The target was the alkyl hydroperoxide reductase/thiol specific antioxidant/Mal allergen protein from Mucilaginibacter paludis.

Target sequence: MRRIALLNMRQLVLLLFSAATSMLGYAQQVKIITSNQLNSRFKKGEDTTYVVNFWATWCSPCIKELPSFEKLKKHNFIKPVRVILVSTDLRKKDLSYISAFVKKYHLTDDLYLLDEEPADYLSAISSKWTGSLPATLIIKPRKNNRAFYNRPLSYEELVSIIDAD

Starting minibinder sequence: MKKVKSKLAVGPAGSDDSELYLEVTEDGKIRLKAVSGKDLGKPKVFDIPPDNVVEELKKLAKEDEVKEATKNLTDDDLEDMAEWLLYLAKQ

Here is the predicted structure of the unmutated complex.
């Protein structure tokens, strides 16, 4: 046993667990991403379909469609599907509004905030995107397919687009 | 004729199939537009002066065509919307 063992190993593990639990809570709420980092996630030749939803906390139709994107996790697709939620809310000093939103709607997908000015990221996502919301990017890297939808999508539309070859 | 550059869906405009959205035109004008499912041929349009978008949005939130879509928005939400609109208008 070590000299610092007046605090036993269980007490040290419990203290580390408390700190780790607090840090995990923060890590699951909102993460920062650039458009280049987002695009680098779509690895060439990969058989995963990526469904990227662009939203803002003040966009009621964006919020109304979020359950359809969460529901995709429970659909039995033949190929892997990854849902990525990307907030276009302008970065603020305090992210509490976005974190409260994540908690209120029980969002469990990968969730990011764009850390770029719209002039820098709009064209990197789609040459036709002028900042309209809601918007969805669907990427099939194996097919070299990148489809952009500048409108609301229903759950049924999402499934149909994902299943289309 | 000035095209709509950006269109931000905000929510329902108080009647079935109605929609409220914010537009930014190519020449940088900001508009609030209420589109009724009943009367799609003549949407109600409110011009928003760019020098105080937040106060203009608060005033417009009292309009019959607007208040249902905005009833759950906080002042902080309106500030974020205004900041986004002003950013798009400068592009």
């Amino acid at each position: 046993m070590r000299r610092i063992a007046l605090l036993n190993m269980r007490q040290l593990v419990l203290l580390l667990f408390s700190a780790a639990t607090s840090m995990l809570g923060y890590a699951q709420q909102v993460k920062i991403i650039t458009s280049n980092q987002l695009n680098s996630r779509f690895k060439k030749g990969e058989d995963t379909t990526y469904v990227v939803n662009f939203w803002a906390t003040w966009c009621s139709p964006c919020i109304k469609e979020l359950p359809s994107f969460e529901k995709l996790k429970k659909h039995n697709f033949i190929k892997p599907v990854r849902v990525i939620l990307v907030s276009t809310d302008l970065r603020k000093k305090d992210l509490s509004y976005i974190s409260a939103f994540v908690k209120k709607y029980h969002l469990t997908d990968d969730l990011y905030l764009l850390d770029e000015e719209p002039a820098d990221y709009l064209s990197a996502i789609s040459s036709k995107w002028t900042g309209s919301l809601p918007a969805t990017l669907i990427i099939k890297p194996r097919k070299n397919n990148r489809a952009f939808y500048n409108r609301p999508l229903s759950y049924e539309e999402l499934v149909s687009i994902i299943d289309a070859d | 004729m000035k095209k709509v550059k950006s269109k931000l869906a905000v929510g329902p405009a108080g009647s079935d199939d109605s929609e409220l959205y914010l537009e930014v035109t190519e020449d940088g004008k900001i508009r609030l537009k209420a589109v009724s499912g009943k009367d799609l041929g003549k949407p109600k349009v409110f011009d928003i002066p760019p020098d105080n978008v937040v106060e203009e949005l608060k005033k417009l939130a009292k309009e019959d065509e607007v208040k249902e879509a905005t009833k759950n928005l906080t002042d902080d939400d309106l500030e974020d919307m205004a900041e986004w609109l002003l950013y798009l208008a400068k592009q």

All structures and outcomes described here were computed predictions, and none was measured in a laboratory.

The first design, L8G, lowered predicted affinity relative to the starting binder, which served as the template. Leu8, in the binder's first strand, had packed against target Trp58, Ser132 and Leu133, and with glycine the binder could not be placed reliably. Removing the side chain probably left this largely nonpolar site unfilled, and glycine may also have loosened the strand.

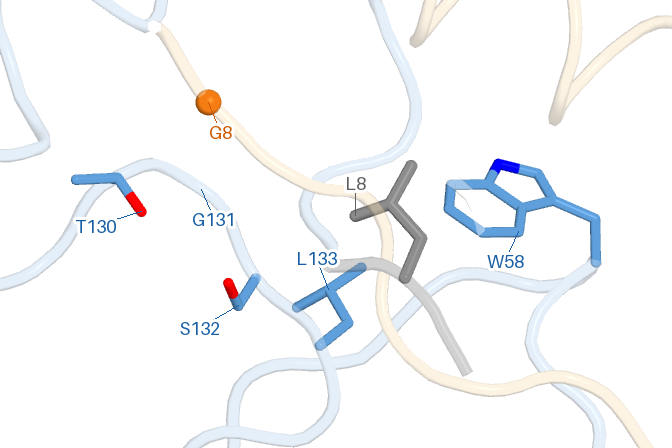
L8G laid onto the template's pose near target Trp58 and Thr130 to Leu133, with the old side chain in gray, the new residue in orange and target residues in blue. Throughout, dashed lines are the polar contacts of just the one model drawn; the text counts only contacts that most of the models share.

M81E underperformed the template in silico by a wide margin. Met81, in the binder's third helix, had rested against target Trp58, whereas the glutamate design yielded no dependable model of the complex. A carboxylate is costly to shield from water and was probably a poor substitute for a nonpolar chain beside the indole ring.

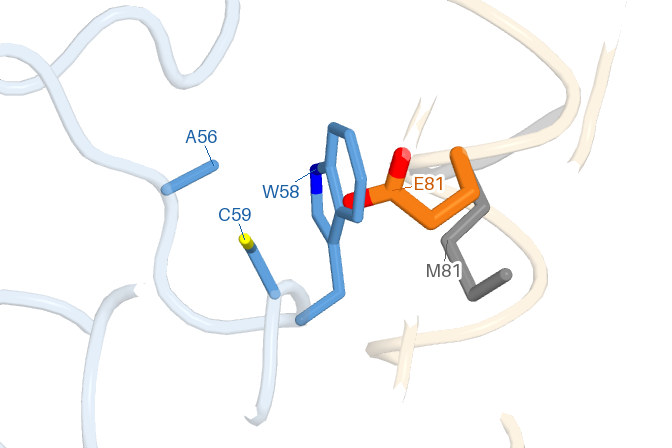
M81E laid onto the template's pose, with target Ala56, Trp58 and Cys59.

With E83R, predicted affinity stayed about level, and the template was retained. Glu83, in the binder's third helix, had packed against target Leu90, and arginine did the same. Both residues have an aliphatic stem that can lie against a leucine, and the sign of the terminal charge appeared to matter little.

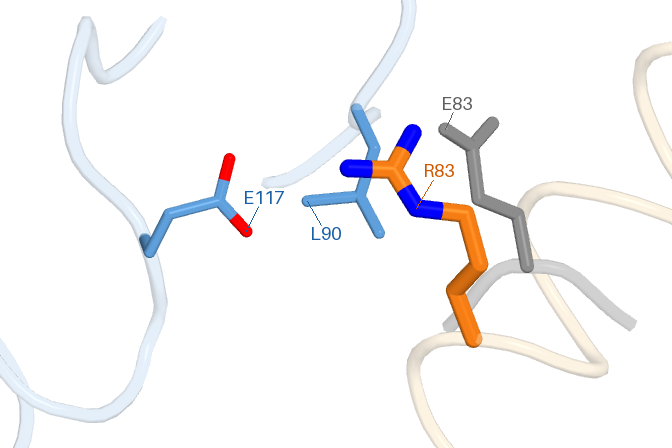
E83R with target Leu90 and Glu117.

L88I performed much like the template in silico and was not kept. Leu88, late in the binder's third helix, had only grazed target Thr130 and Gly131, and isoleucine grazed Thr130 alone. Binder Trp84 also lost its packing against target Trp58. Exchanging similar nonpolar residues at such a marginal contact seemed to have little net effect.

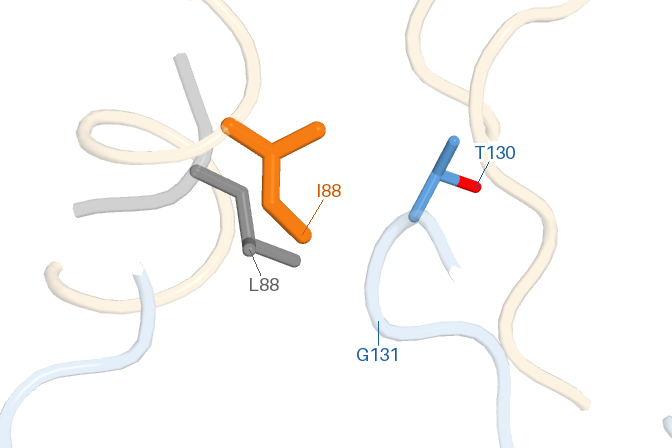
L88I with target Thr130 and Gly131.

Y87L raised predicted affinity and became the template. Tyr87, in the binder's third helix, had hydrogen-bonded to target Glu117 and packed against Glu117 and Pro118, whereas leucine packed against target Leu90. Binder Leu88 gained contact with target Gly131, while the backbone hydrogen bond between binder Val10 and target Ser60 disappeared. The smaller side chain may have let the helix settle against the target, with nonpolar packing worth more than a hydrogen bond for which water could compete.

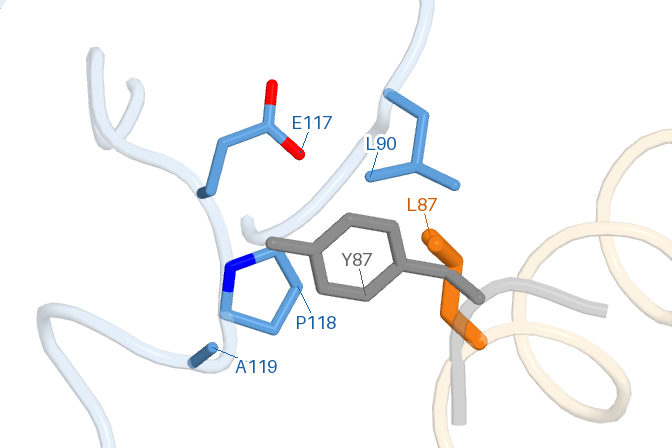
Y87L with target Leu90, Glu117, Pro118 and Ala119.

Predicted affinity fell with L8E. In place of leucine's packing against target Trp58, Ser132 and Leu133, the glutamate in the first strand made only a backbone hydrogen bond to Ser132, and the binder shifted. Binder Leu87 and Leu88 reached target Glu117 and Pro118, respectively, but binder Lys5 and Ser6 lost their hold on target Thr130. Together with L8G, this suggested that the site preferred an uncharged side chain able to pack.

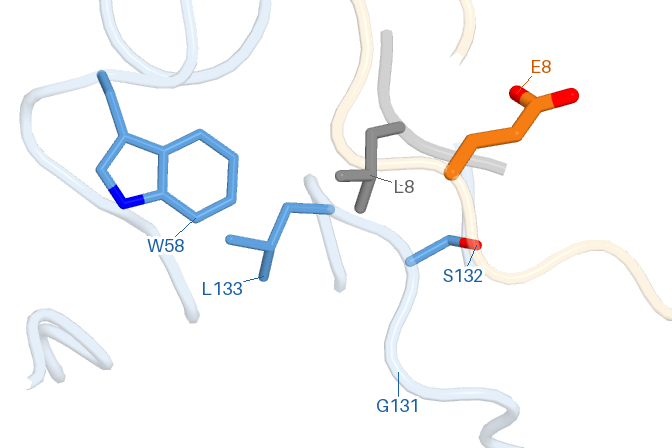
L8E with target Trp58, Gly131, Ser132 and Leu133.

The combined replacements K5L/A9M/V10N/D80W caused a large fall in predicted affinity. In the template's first strand, Lys5 had packed against target Thr130 and bonded to it through the backbone, Ala9 had packed against target Pro61 and paired its backbone with that of Leu133, and Val10 had lain at the edge of target Ser60 and Pro61. Asp80, in the third helix, had packed against target Trp58 and Arg91 and formed a salt bridge with Arg91, despite lying near the like charge of Asp89. No trustworthy arrangement of the new complex emerged. Disturbing both strand and helix may have been too much, but no single replacement could be blamed.

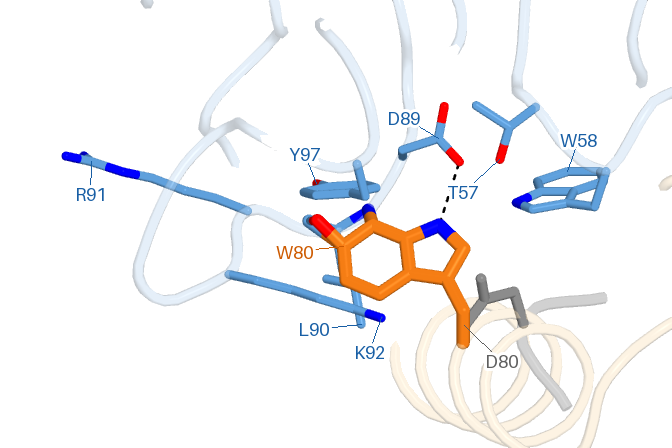
D80W with target Thr57, Trp58, Asp89 to Lys92 and Tyr97.

D75E made no appreciable difference to predicted affinity, so the template stood. Neither aspartate nor glutamate at this position, early in the binder's third helix, touched the target consistently. Binder Leu73, in a nearby loop, lost its packing against target Trp58 without evident cost. A change that preserved charge away from the interface had little on which to act.

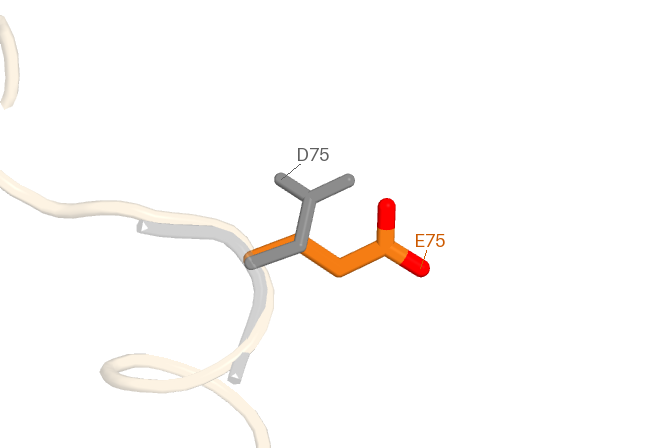
D75E, with no target residue close enough to be drawn.

A9R/P12Q/E83R/L87K underperformed in silico. The replacements altered binder Ala9, which had engaged target Pro61 and the Leu133 backbone, the loop residue Pro12, which had brushed target Lys64, and the helix residues Glu83 and Leu87, both of which had packed against target Leu90. The position of the resulting binder was uncertain. E83R had been neutral alone on an earlier template, but the contributions could not be separated here. Added positive charge beside nonpolar Pro61 and Leu90 was one plausible cause.

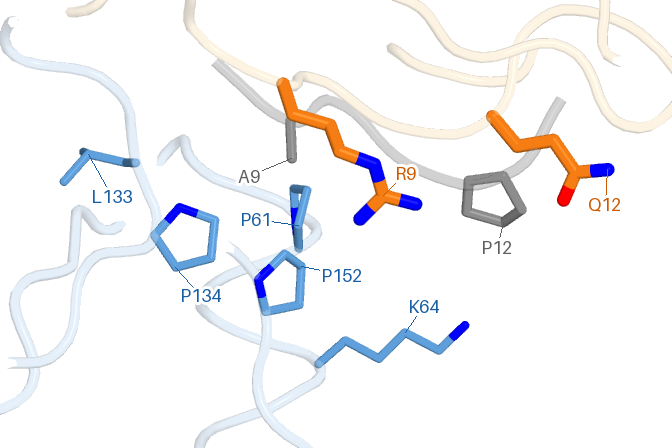
A9R and P12Q with target Pro61, Lys64, Leu133, Pro134 and Pro152.

K5L on its own reduced predicted affinity. Leucine kept the backbone hydrogen bond from the binder's first strand to target Thr130 but lost the packing that lysine had provided there. Binder Ala13 gained contact with target Ile63, while binder Ala9, Asp77 and Trp84 lost, respectively, backbone pairing with target Leu133, packing against Trp58 and a hydrogen bond to the Gly131 backbone. A long, flexible side chain probably lay along Thr130 more readily than a shorter, branched one.

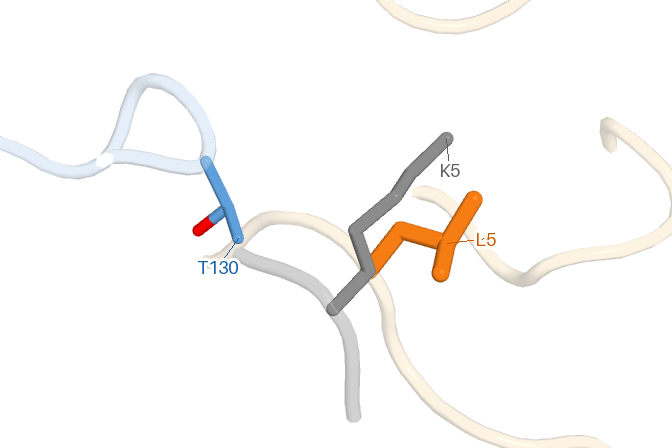
K5L with target Thr130.

M81S also underperformed the template in silico. Serine in the third helix still touched target Trp58, as methionine had, and binder Leu88 gained packing against target Pro118. In the binder's strand, however, Lys5 no longer packed against target Thr130, and Leu8 and Ala9 lost their contacts with target Leu133. As with M81E, a polar residue appeared to be a poor partner for Trp58, and the smaller side chain may also have altered how helix and strand sat together.

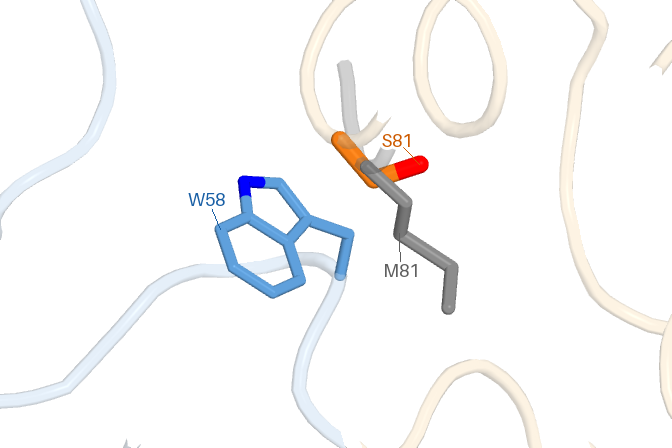
M81S with target Trp58.

Predicted affinity was essentially unchanged by E83D, which was not carried forward. The shorter acid in the third helix gave up packing against target Leu90 and formed a salt bridge with target Lys92. Binder Asp80 meanwhile exchanged its packing and salt bridge with target Arg91 for a salt bridge with Lys93. These trades seemed to cancel, in keeping with the tolerance that position 83 had shown toward arginine.

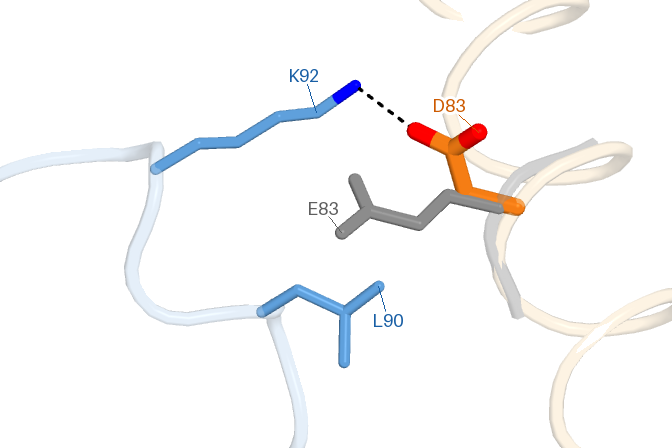
E83D with target Leu90 and Lys92.

W84Y outperformed the template in silico and replaced it. Trp84, in the binder's third helix, had packed against target Trp58, Thr88, Leu90, Pro118 and Gly131 and hydrogen-bonded to the Gly131 backbone. Tyrosine retained that bond and the packing against Trp58, Leu90 and Pro118. Binder Leu87 and Leu88 gained contact with target Glu117 and Pro118, respectively, although binder Ala9 lost its backbone pairing with target Leu133 and binder Asp77 left target Trp58. The smaller ring may have let the end of the helix approach more closely while still supplying an aromatic face and a hydrogen-bond donor.

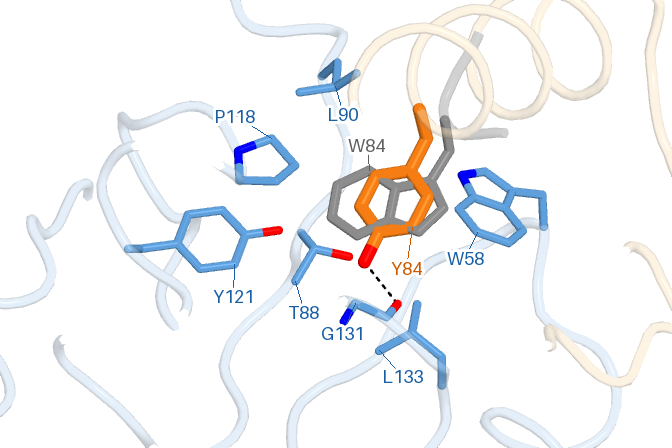
W84Y with target Trp58, Thr88, Leu90, Pro118, Tyr121, Gly131 and Leu133.

D80G neither raised nor lowered predicted affinity to any clear degree and was set aside. In this template, Asp80 of the third helix sat near the like-charged target Asp89, whereas glycine made only a glancing contact with target Trp58. Any relief of repulsion may have been offset by glycine's poor helix propensity.

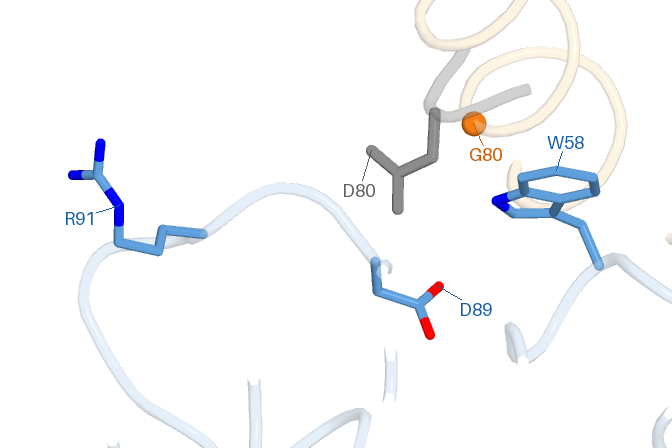
D80G with target Trp58, Asp89 and Arg91.

K5R roughly matched the template in silico, and lysine was retained. Arginine in the binder's first strand preserved both the backbone hydrogen bond to target Thr130 and the packing against it. Set beside K5L, this supported a preference for a long, flexible side chain, although it did not show whether the positive charge mattered.

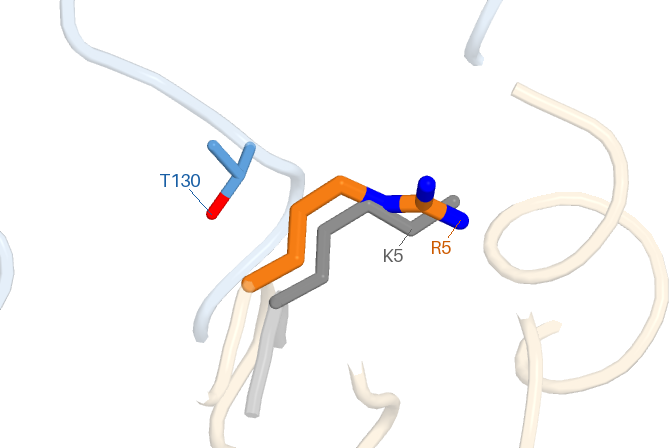
K5R with target Thr130.

Predicted affinity rose with A9Q, and this design became the template. Ala9, in the binder's first strand, had packed against target Pro61. Glutamine kept that contact and added a hydrogen bond between its backbone and that of target Ser60. Because the new bond did not involve the side chain, glutamine probably helped indirectly, perhaps by favoring an extended strand while lying against the proline ring.

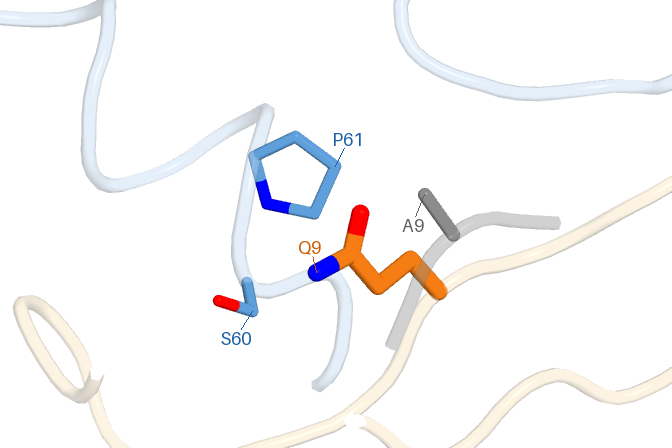
A9Q with target Ser60 and Pro61.

K7S/L8T/G14N/D47E outperformed the template in silico and was adopted. In the binder's first strand, Ser7 kept the backbone hydrogen bond that lysine had made to target Ser132. Thr8 retained leucine's packing against target Trp58 and Leu133, exchanged contact with Ser132 for contact with Cys59, and added a hydrogen bond to the Leu133 backbone. Binder Ser6 moved its hydrogen bond from the backbone of target Thr130 to that of Ser132, and Leu22, in the binder's second strand, gained packing against target Trp58. Positions 14, in a loop, and 47, in the fourth strand, had no consistent target contact before or after. Threonine, which suits strands and offers both a methyl and a hydroxyl group, was a plausible contributor, but none of these replacements was tested alone.

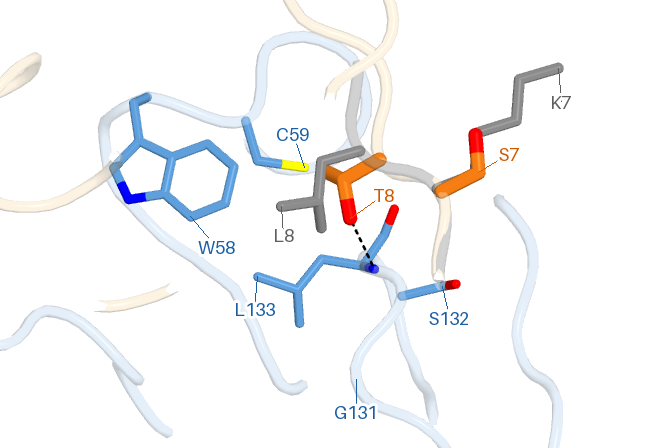
L8T and K7S with target Trp58, Cys59, Gly131, Ser132 and Leu133.

This design was the best overall. It carried K7S/L8T/A9Q/G14N/D47E/W84Y/Y87L, had a confidently modelled interface and far outperformed the starting binder in silico.

Final minibinder sequence: MKKVKSSTQVGPANSDDSELYLEVTEDGKIRLKAVSGKDLGKPKVFEIPPDNVVEELKKLAKEDEVKEATKNLTDDDLEDMAEYLLLLAKQ

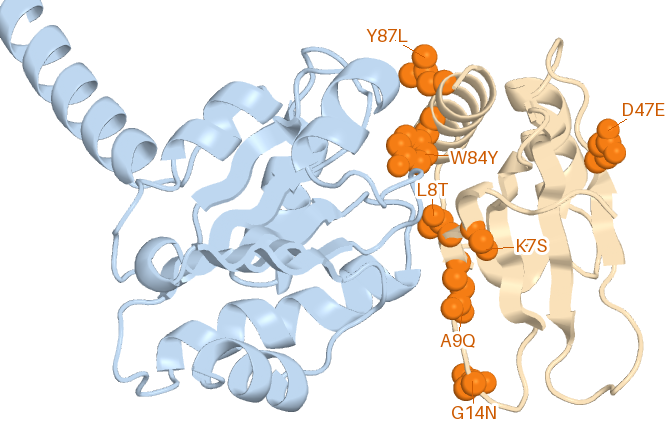
The whole final complex, with the target in pale blue, the binder in pale orange and the side chains that differ from the start as orange spheres.

Overall, the predictions favored a binder that surrounded target Trp58, here with Thr8, Leu22, Leu73, Met81 and Tyr84, while hydrogen-bonding its first strand along target Thr130 to Leu133. In that strand, they favored lysine or arginine at position 5, an uncharged side chain able to pack at position 8 (leucine, or threonine as in the best combination), and glutamine over alanine at position 9, against target Pro61. In the third helix, they favored nonpolar methionine at position 81, tyrosine over tryptophan at position 84, and leucine over tyrosine at position 87, with the latter two positions covering target Leu90 and Pro118. Binder positions 75, 80, 83 and 88 tolerated the single replacements tried, and rearranging salt bridges brought no predicted gain. The changes to avoid, by these predictions, were glycine or glutamate at position 8, leucine at position 5, and serine or especially glutamate at position 81, beside target Trp58.